Mutating a minibinder against a Moraxellaceae AMP-binding protein

The target is an AMP-binding protein from Moraxellaceae, possibly a single domain of it: RLTYKALQDEVNAFACSLLKLGLKKGDRLAIWSPNCVEWTITQFAAFKAGIILVNLNTAYKSHELEYVLNKVSCKGLIIASQFKTTDYQELLTKIAPELTTCTDKVLSSERLPHLKFVIKIDDQQHTGIYRFSDLLTTPTSEQLEQLKQLARQLQFDETINIQFTSGTTGNPKGTMLTHHTILN

The starting minibinder: SDEDDEAIRFFAAFARSSLAYLRANGEEIDQEFVDLLLEFAEDEFEDSSEEFKRRLKREVRNLIDEFLNQ

Folding the sequences together gives this model.
């Protein structure tokens, strides 16, 4: 049975890494992954850093991916290696071929103009892509203090998450979730 | 206090969002994930009063129950 105590160090480490990658409070980070420990780590890390997490439906293909990433101006994207027989990196590369040549891992894509970096849940290293496990390094005391200061500055009227519905016959529809929308 | 109420609403919204995503993807919402949410709440508000933490957990449990009964 997985406990939060077992995840705590990784959650803090990943939150610090997201900030180091240039994400700021209110920025959008998408995740395209089935339920796995990395998904759970990402949920909690984004909450701690004040990052708006955009959970992508695991059944999406390139059309839905491109639409959502542009619709909400996602700055970062986390992908699993695959879902069933679908290779997520292949689908992403069809939209953003620039990924295969961005050796500094800073993406500049014509079709995805807001997306600046990609993280992949995979044991292997890929050109242009951060490996998720490489972003779990122990943060410095300064990085942890930065995270704590940011958490104290949370604004409760802000959008917390964006949930997209299954749009099998059209464009996905997003629902912005705030404490006002949910608790009222 | 008003700050306590806002913090509880903010965390509850986060919890609802996470649960809604799992359901939308056909994932089962099991007790392990529910426990992780409650344990994360305890950790995130570790320095808060025991009364606040008890209120937060109660509200999160109520939210989970409402969500699962939809």
């Amino acid at each position: 049975r997985l406990t939060y105590k077992a995840l705590q160090d990784e959650v803090n480490a990943f939150a610090c890494s997201l900030l180091k990658l240039g994400l700021k409070k209110g920025d959008r980070l998408a995740i395209w992954s089935p339920n796995c420990v990395e998904w759970t780590i990402t949920q909690f890390a984004a909450f701690k850093a004040g990052i708006i997490l955009v959970n992508l439906n695991t059944a999406y293909k390139s059309h839905e991916l491109e639409y959502v990433l542009n619709k909400v101006s996602c700055k970062g994207l986390i992908i699993a290696s695959q879902f069933k027989t679908t290779d997520y990196q292949e689908l992403l590369t069809k939209i953003a071929p620039e990924l295969t040549t961005c050796t500094d891992k800073v993406l500049s894509s014509e079709r995805l103009p807001h997306l600046k970096f990609v993280i992949k849940i995979d044991d292997q290293q890929h050109t242009g892509i951060y490996r998720f496990s490489d972003l779990l390094t122990t943060p410095t005391s300064e990085q942890l203090e930065q995270l704590k200061q940011l958490a104290r500055q949370l604004q409760f009227d802000e959008t917390i998450n964006i949930q997209f519905t299954s749009g099998t016959t059209g464009n996905p529809k997003g629902t912005m979730l705030t404490h006002h929308t949910i608790l009222n | 206090s008003d700050e306590d109420d806002e913090a509880i609403r903010f965390f509850a919204a986060f919890a609802r969002s996470s649960l809604a995503y799992l359901r939308a993807n056909g994932e089962e919402i099991d007790q392990e994930f529910v426990d992780l949410l409650l344990e994360f709440a305890e950790d995130e508000f570790e320095d808060s009063s025991e009364e606040f933490k008890r209120r937060l957990k109660r509200e999160v449990r109520n939210l989970i129950d409402e969500f699962l009964n939809q």

All structures and outcomes here come from computational predictions of the complex, and none has been measured.

Round 1. The starting design gets F10R/S18P. Binder F10 rests against target F47 and I160, while S18 only grazes target W39 and Q43. With both mutations in place, predicted binding rises, and this becomes the working design. R10 lies along target F47 and L154 and hydrogen-bonds to the F47 backbone, while P18 settles against W39 and Q43. Arginine's greasy stem and polar tip may suit that spot, and proline offers a compact nonpolar surface, but the credit can't be split.

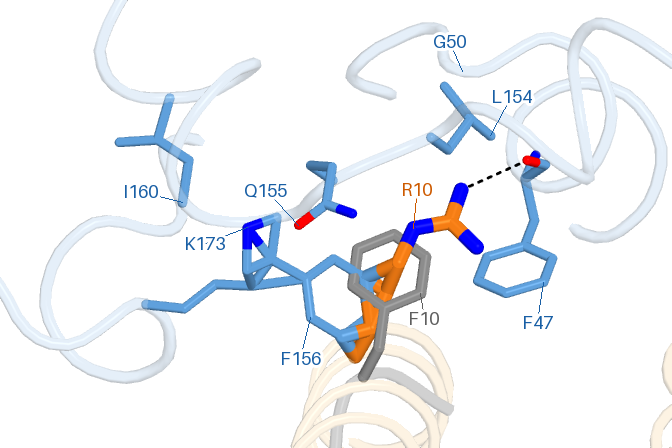
F10R near target F47, L154 and I160, with the old side chain in gray, the new one in orange and target residues in blue. The close-ups each come from a single predicted structure, whose polar contacts are dashed; the discussion ignores those that don't recur across predictions.

Round 2. Next is R9E/E27K, two charge reversals. Binder R9 has no stable partner, and the loop residue E27 leans on target N35. The change does not alter the predicted affinity, so the working design stays. Neither new side chain holds a contact, which suggests that neither charge matters much here.

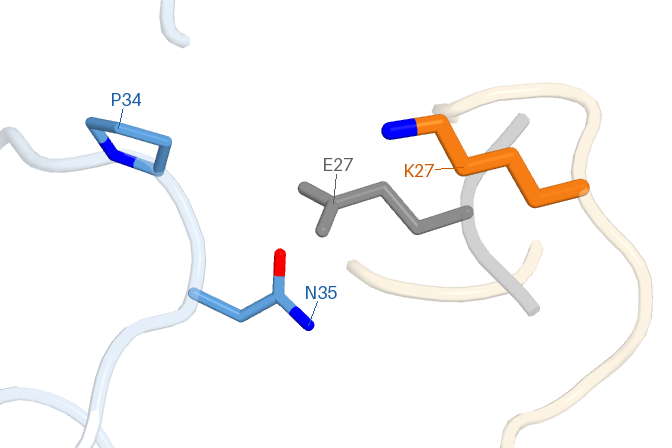
E27K beside target P34 and N35.

Round 3. P18Y/L22H changes two binder residues facing target W39. P18 also touches target Q43, and L22 touches N35. The variant is predicted to reduce affinity and is dropped. Y18 reaches further, to target F44, but H22 loses N35, and binder F33 comes off W39. The tyrosine may crowd the helices around that tryptophan, or histidine may be too polar to replace leucine.

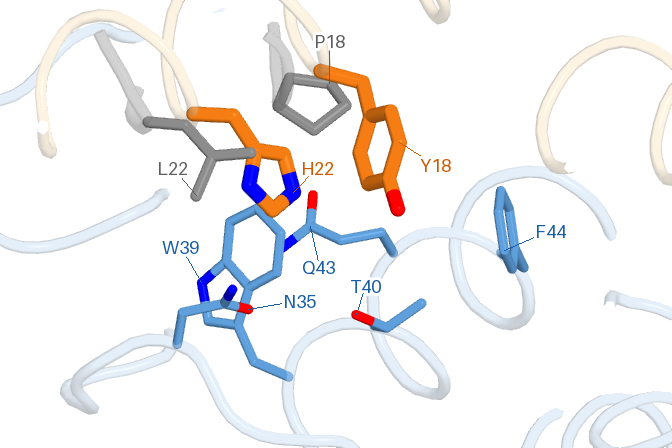
P18Y and L22H around target N35, W39, Q43 and F44.

Round 4. F33M/D35Y moves to the binder's second helix, where F33 sits on target W39 and D35 forms a salt bridge with target R1. In silico, the pair looks like a downgrade, and it is not kept. M33 only brushes target W39 and T40, and Y35 finds no lasting partner. Giving up an aromatic contact and a charge pair together probably explains the loss.

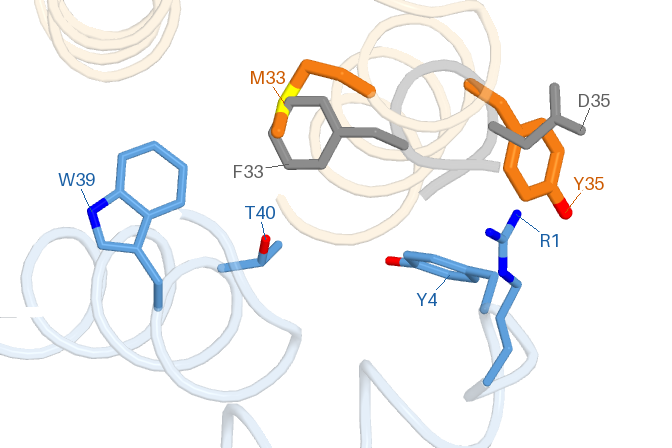
F33M and D35Y with target R1, Y4, W39 and T40.

Round 5. In F14M/L22Y, binder F14 starts out nestled among target Q43, F44 and F47, with L22 against N35 and W39. The mutant should bind far less avidly than the working design, which stays. M14 holds only F47, whereas Y22 keeps both of leucine's partners and adds a hydrogen bond to N35. I suspect that methionine fills the aromatic site poorly, though the tyrosine may contribute too.

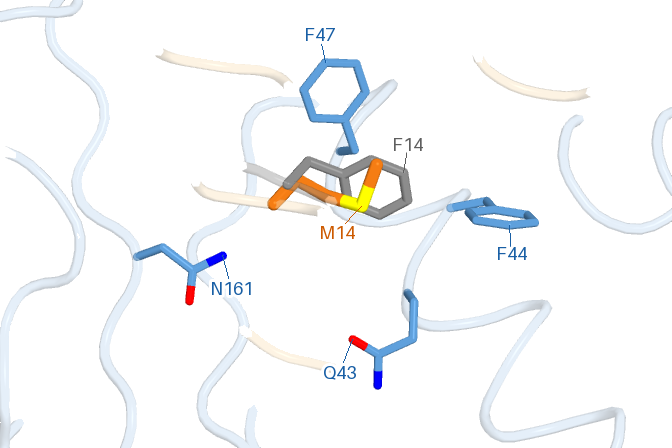
F14M among target Q43, F44, F47 and N161.

Round 6. A7F/R10M comes next. Binder A7 has no consistent contact, and R10 touches target F47 and L154 and hydrogen-bonds to the F47 backbone. With these mutations, modelled binding falls sharply, and they are discarded. F7 barely reaches target A151 and L154. M10 touches L154 and I160 but leaves F47, as does binder E44. Uncovering F47 may be the cost, or the added bulk at 7 may shift the helix.

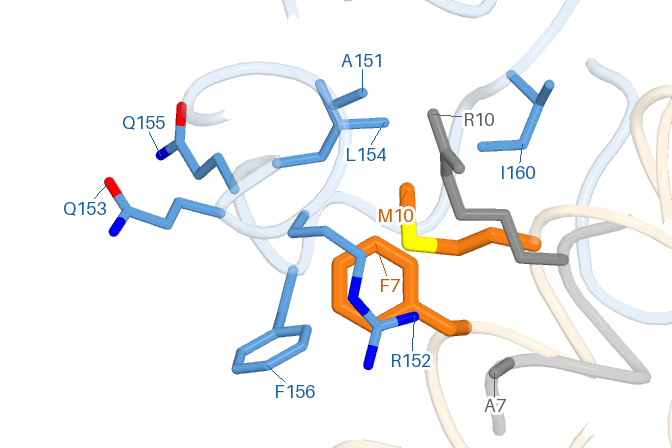
R10M and A7F near target A151, L154, Q155 and I160.

Round 7. A7L/L36H pairs the unengaged binder A7 with L36, which is surrounded by target L2, T3, Y4, L7 and F44. The change decreases the predicted affinity and is not carried forward. Binder L7 picks up target Q155. H36 keeps target L7 and F44 and adds T40, but loses L2, T3 and Y4, while binder E32 and D35 lose their bonds to target L2 and R1. A polar ring in this largely hydrophobic patch plausibly loosens the hold on the start of the target chain.

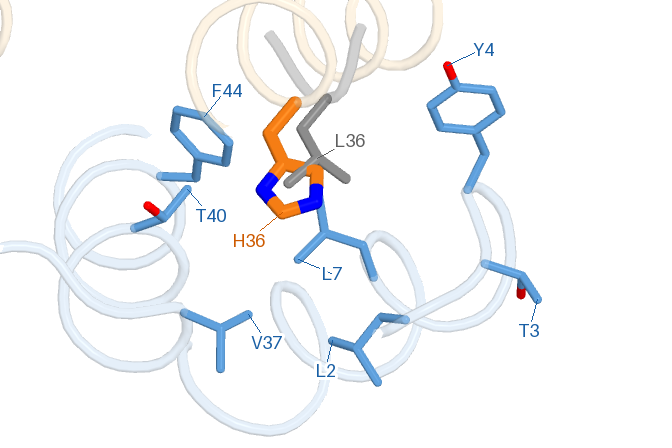
L36H among target L2, T3, Y4, L7, T40 and F44.

Round 8. For E6W/D35E, binder E6 only skims target F156 and D157, and D35 has its salt bridge to target R1. The variant is computed to be affinity-neutral, so nothing is adopted. W6 spreads over target F156, E158 and H179. E35 still touches R1, but the salt bridge passes to binder E39. That handover may cover the loss, but the contacts don't explain why the tryptophan brings no net gain.

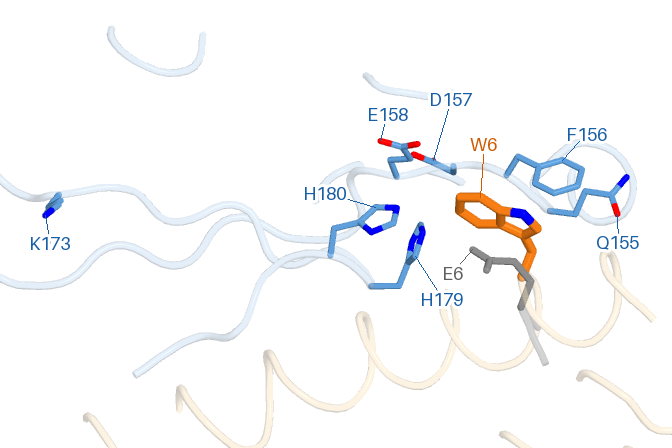
E6W near target F156, D157, E158 and H179.

Round 9. Y21A/E27Y replaces binder Y21, which lies against target W39 and N55 and hydrogen-bonds to the S33 backbone, and E27, which touches target N35. Checked in silico, this looks like a major downgrade, and it is dropped. The model can no longer place the binder reliably, so no new contacts can be read. Since 27 accepted lysine in round 2, removing the ring at 21 is the likelier cause, although tyrosine at 27 could also interfere.

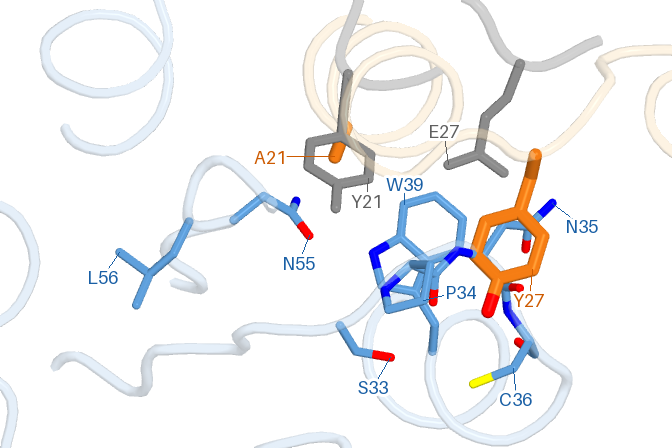
Y21A and E27Y, laid onto the earlier design's pose, near target S33, N35, W39 and N55.

Round 10. S17G/Y21H changes two binder residues that meet target N55. S17 hydrogen-bonds to it, and Y21 rests on it and W39 while bonding to the S33 backbone. The mutant should bind more avidly than the working design and takes its place, carrying R10 and P18 along. G17 lightly touches target N55, N161, Q163 and L177, and H21 keeps W39 and N55. Binder A13 now meets target H179, and binder N25 meets T58. Two side-chain hydrogen bonds go, so my guess is that the smaller residues let the helix seat better.

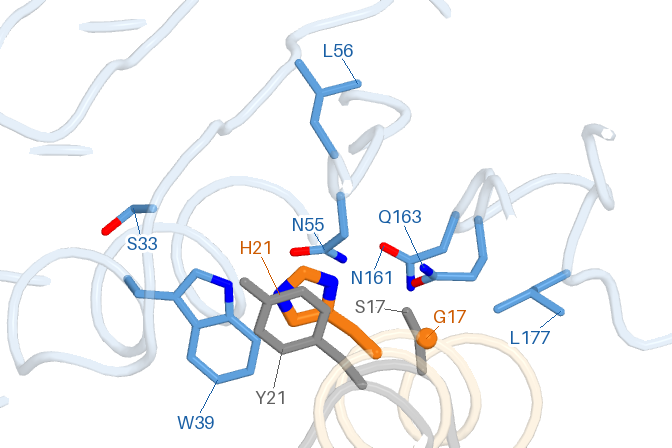
Y21H and S17G near target S33, W39, N55, N161 and Q163.

Round 11. H21F/E39A follows. Binder H21 sits against target W39 and N55, and E39 has a salt bridge to target R1 and a hydrogen bond to the Y4 backbone. With the pair in place, predicted binding stays level, and the working design is unchanged. F21 keeps the same partners, while A39 touches Y4 and binder D43 gains a hydrogen bond to it. Position 21 seems to need a ring more than a polar group, and the bonds of E39 appear dispensable.

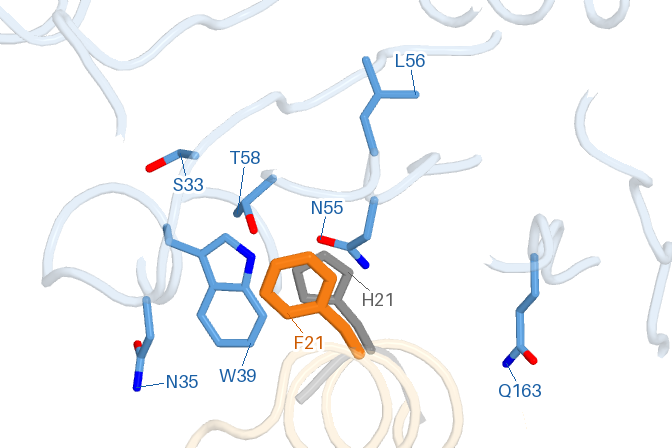
H21F near target W39, N55 and T58.

Round 12. In F14Y/L37A, binder F14 contacts target Q43, F44 and F47, with a backbone hydrogen bond to N161, and L37 just grazes target F44. The change greatly decreases the predicted affinity and is rejected. Y14 hydrogen-bonds to the Q43 backbone and gains I160, but loses F44 and the N161 bond, while A37 now touches F44. The hydroxyl may push the ring out of a snug site, which would fit round 5. Trimming L37 could also weaken the binder's own core.

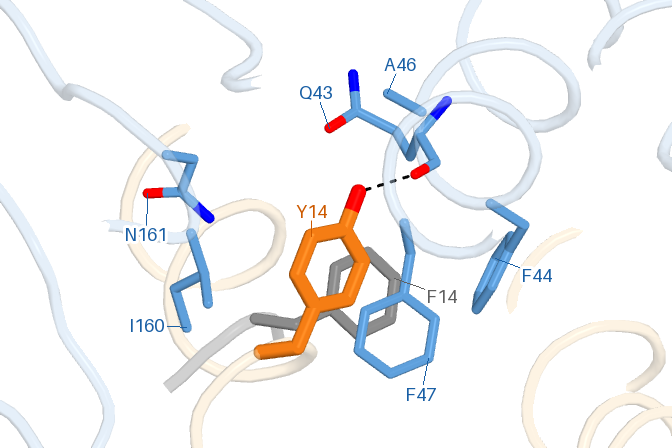
F14Y among target Q43, F44, F47, I160 and N161.

Round 13. F11L/A13R alters binder F11, which lies on target F47, and A13, which tucks against target T178 and H179. The variant is predicted to be strongly affinity-reducing and is left behind. L11 has no stable contact. R13 keeps alanine's partners and adds a salt bridge to target D157, yet binder E32 and L36 both lose target L2. The missing ring on F47 may outweigh the new charge pair, or the long arginine may tilt the binder.

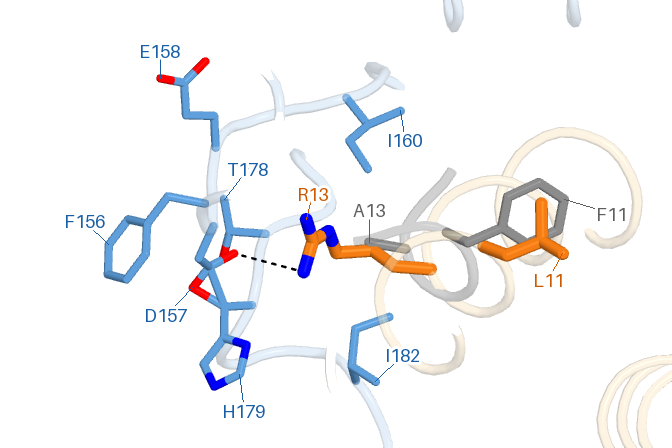
A13R and F11L near target D157, I160, T178 and H179.

Round 14. With P18T/A20S, binder P18 starts against target W39 and Q43, and A20 hardly reaches target Q163. In silico it looks like a wash, so the working design stands. T18 keeps Q43 but not W39, and S20 stays as marginal as alanine. Read alongside round 3, this suggests that 18 suits a compact residue without strictly needing proline.

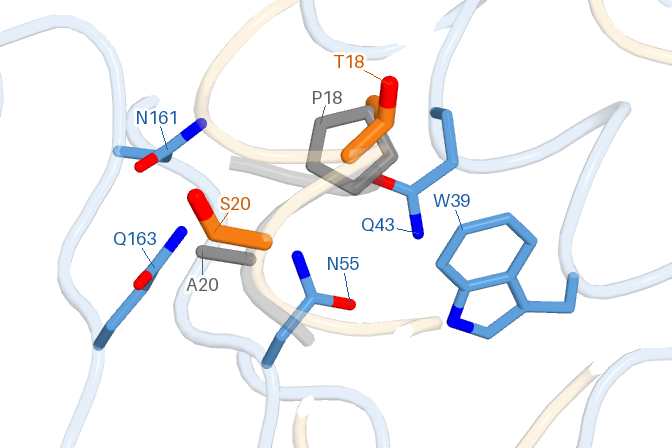
P18T and A20S near target W39, Q43 and Q163.

Round 15. E6R/R10Y removes the hydrogen bond from binder E6 to target H179 and replaces R10, which now lies along target F47, L154, Q155 and I160 and bonds to the L154 backbone. The mutant should bind about as well as the working design, which is kept. R6 only brushes target F156. Y10 covers the same residues as arginine without the hydrogen bond, so covering that surface probably matters more than carrying a charge.

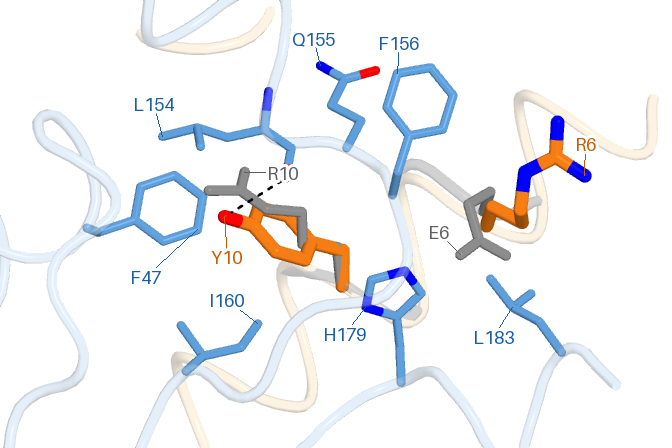
R10Y and E6R near target F47, L154, F156, I160 and H179.

The best design overall comes from round 10 and carries F10R/S17G/S18P/Y21H. It is predicted to bind better than the start, and its interface is modelled with confidence: SDEDDEAIRRFAAFARGPLAHLRANGEEIDQEFVDLLLEFAEDEFEDSSEEFKRRLKREVRNLIDEFLNQ

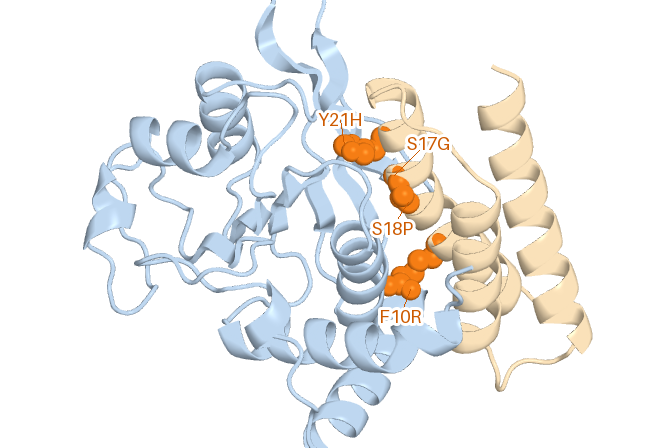
The final complex, with the target in pale blue, the binder in pale orange and the side chains that differ from the start as orange spheres.

So what does this target want? Mutations always came in pairs, so preferences at single positions are inferences. The predictions favor two binder helices covering the target's aromatic residues W39, F44 and F47. Keep phenylalanine at binder 11 and 14 against F47, and at 33 against W39. Position 10 does best with a large residue that covers both F47 and L154, such as arginine or tyrosine. Position 21 wants a ring against W39 and N55, with histidine and phenylalanine faring alike. Leucine is favored at 22, and at 36 in the patch around target L2, Y4 and L7. Small residues suit 13, 17 and 18.

Around this core, the models keep an acid at binder 35 near target R1. Binder F40, D43 and E44 also engage the target, through Y4, Q8, F47 and K48 among others, but were never varied. Positions 6, 9, 20 and 39 look tolerant, and 27 accepts a charge reversal.

The predictions argue against extra bulk at 7, 13 or 18, histidine at 22 or 36, alanine at 21 or 37, and even conservative replacements of F11 or F14. Above all, they disfavor trading a well-fitted nonpolar contact for a new hydrogen bond or salt bridge, since several of the poorest variants gained one.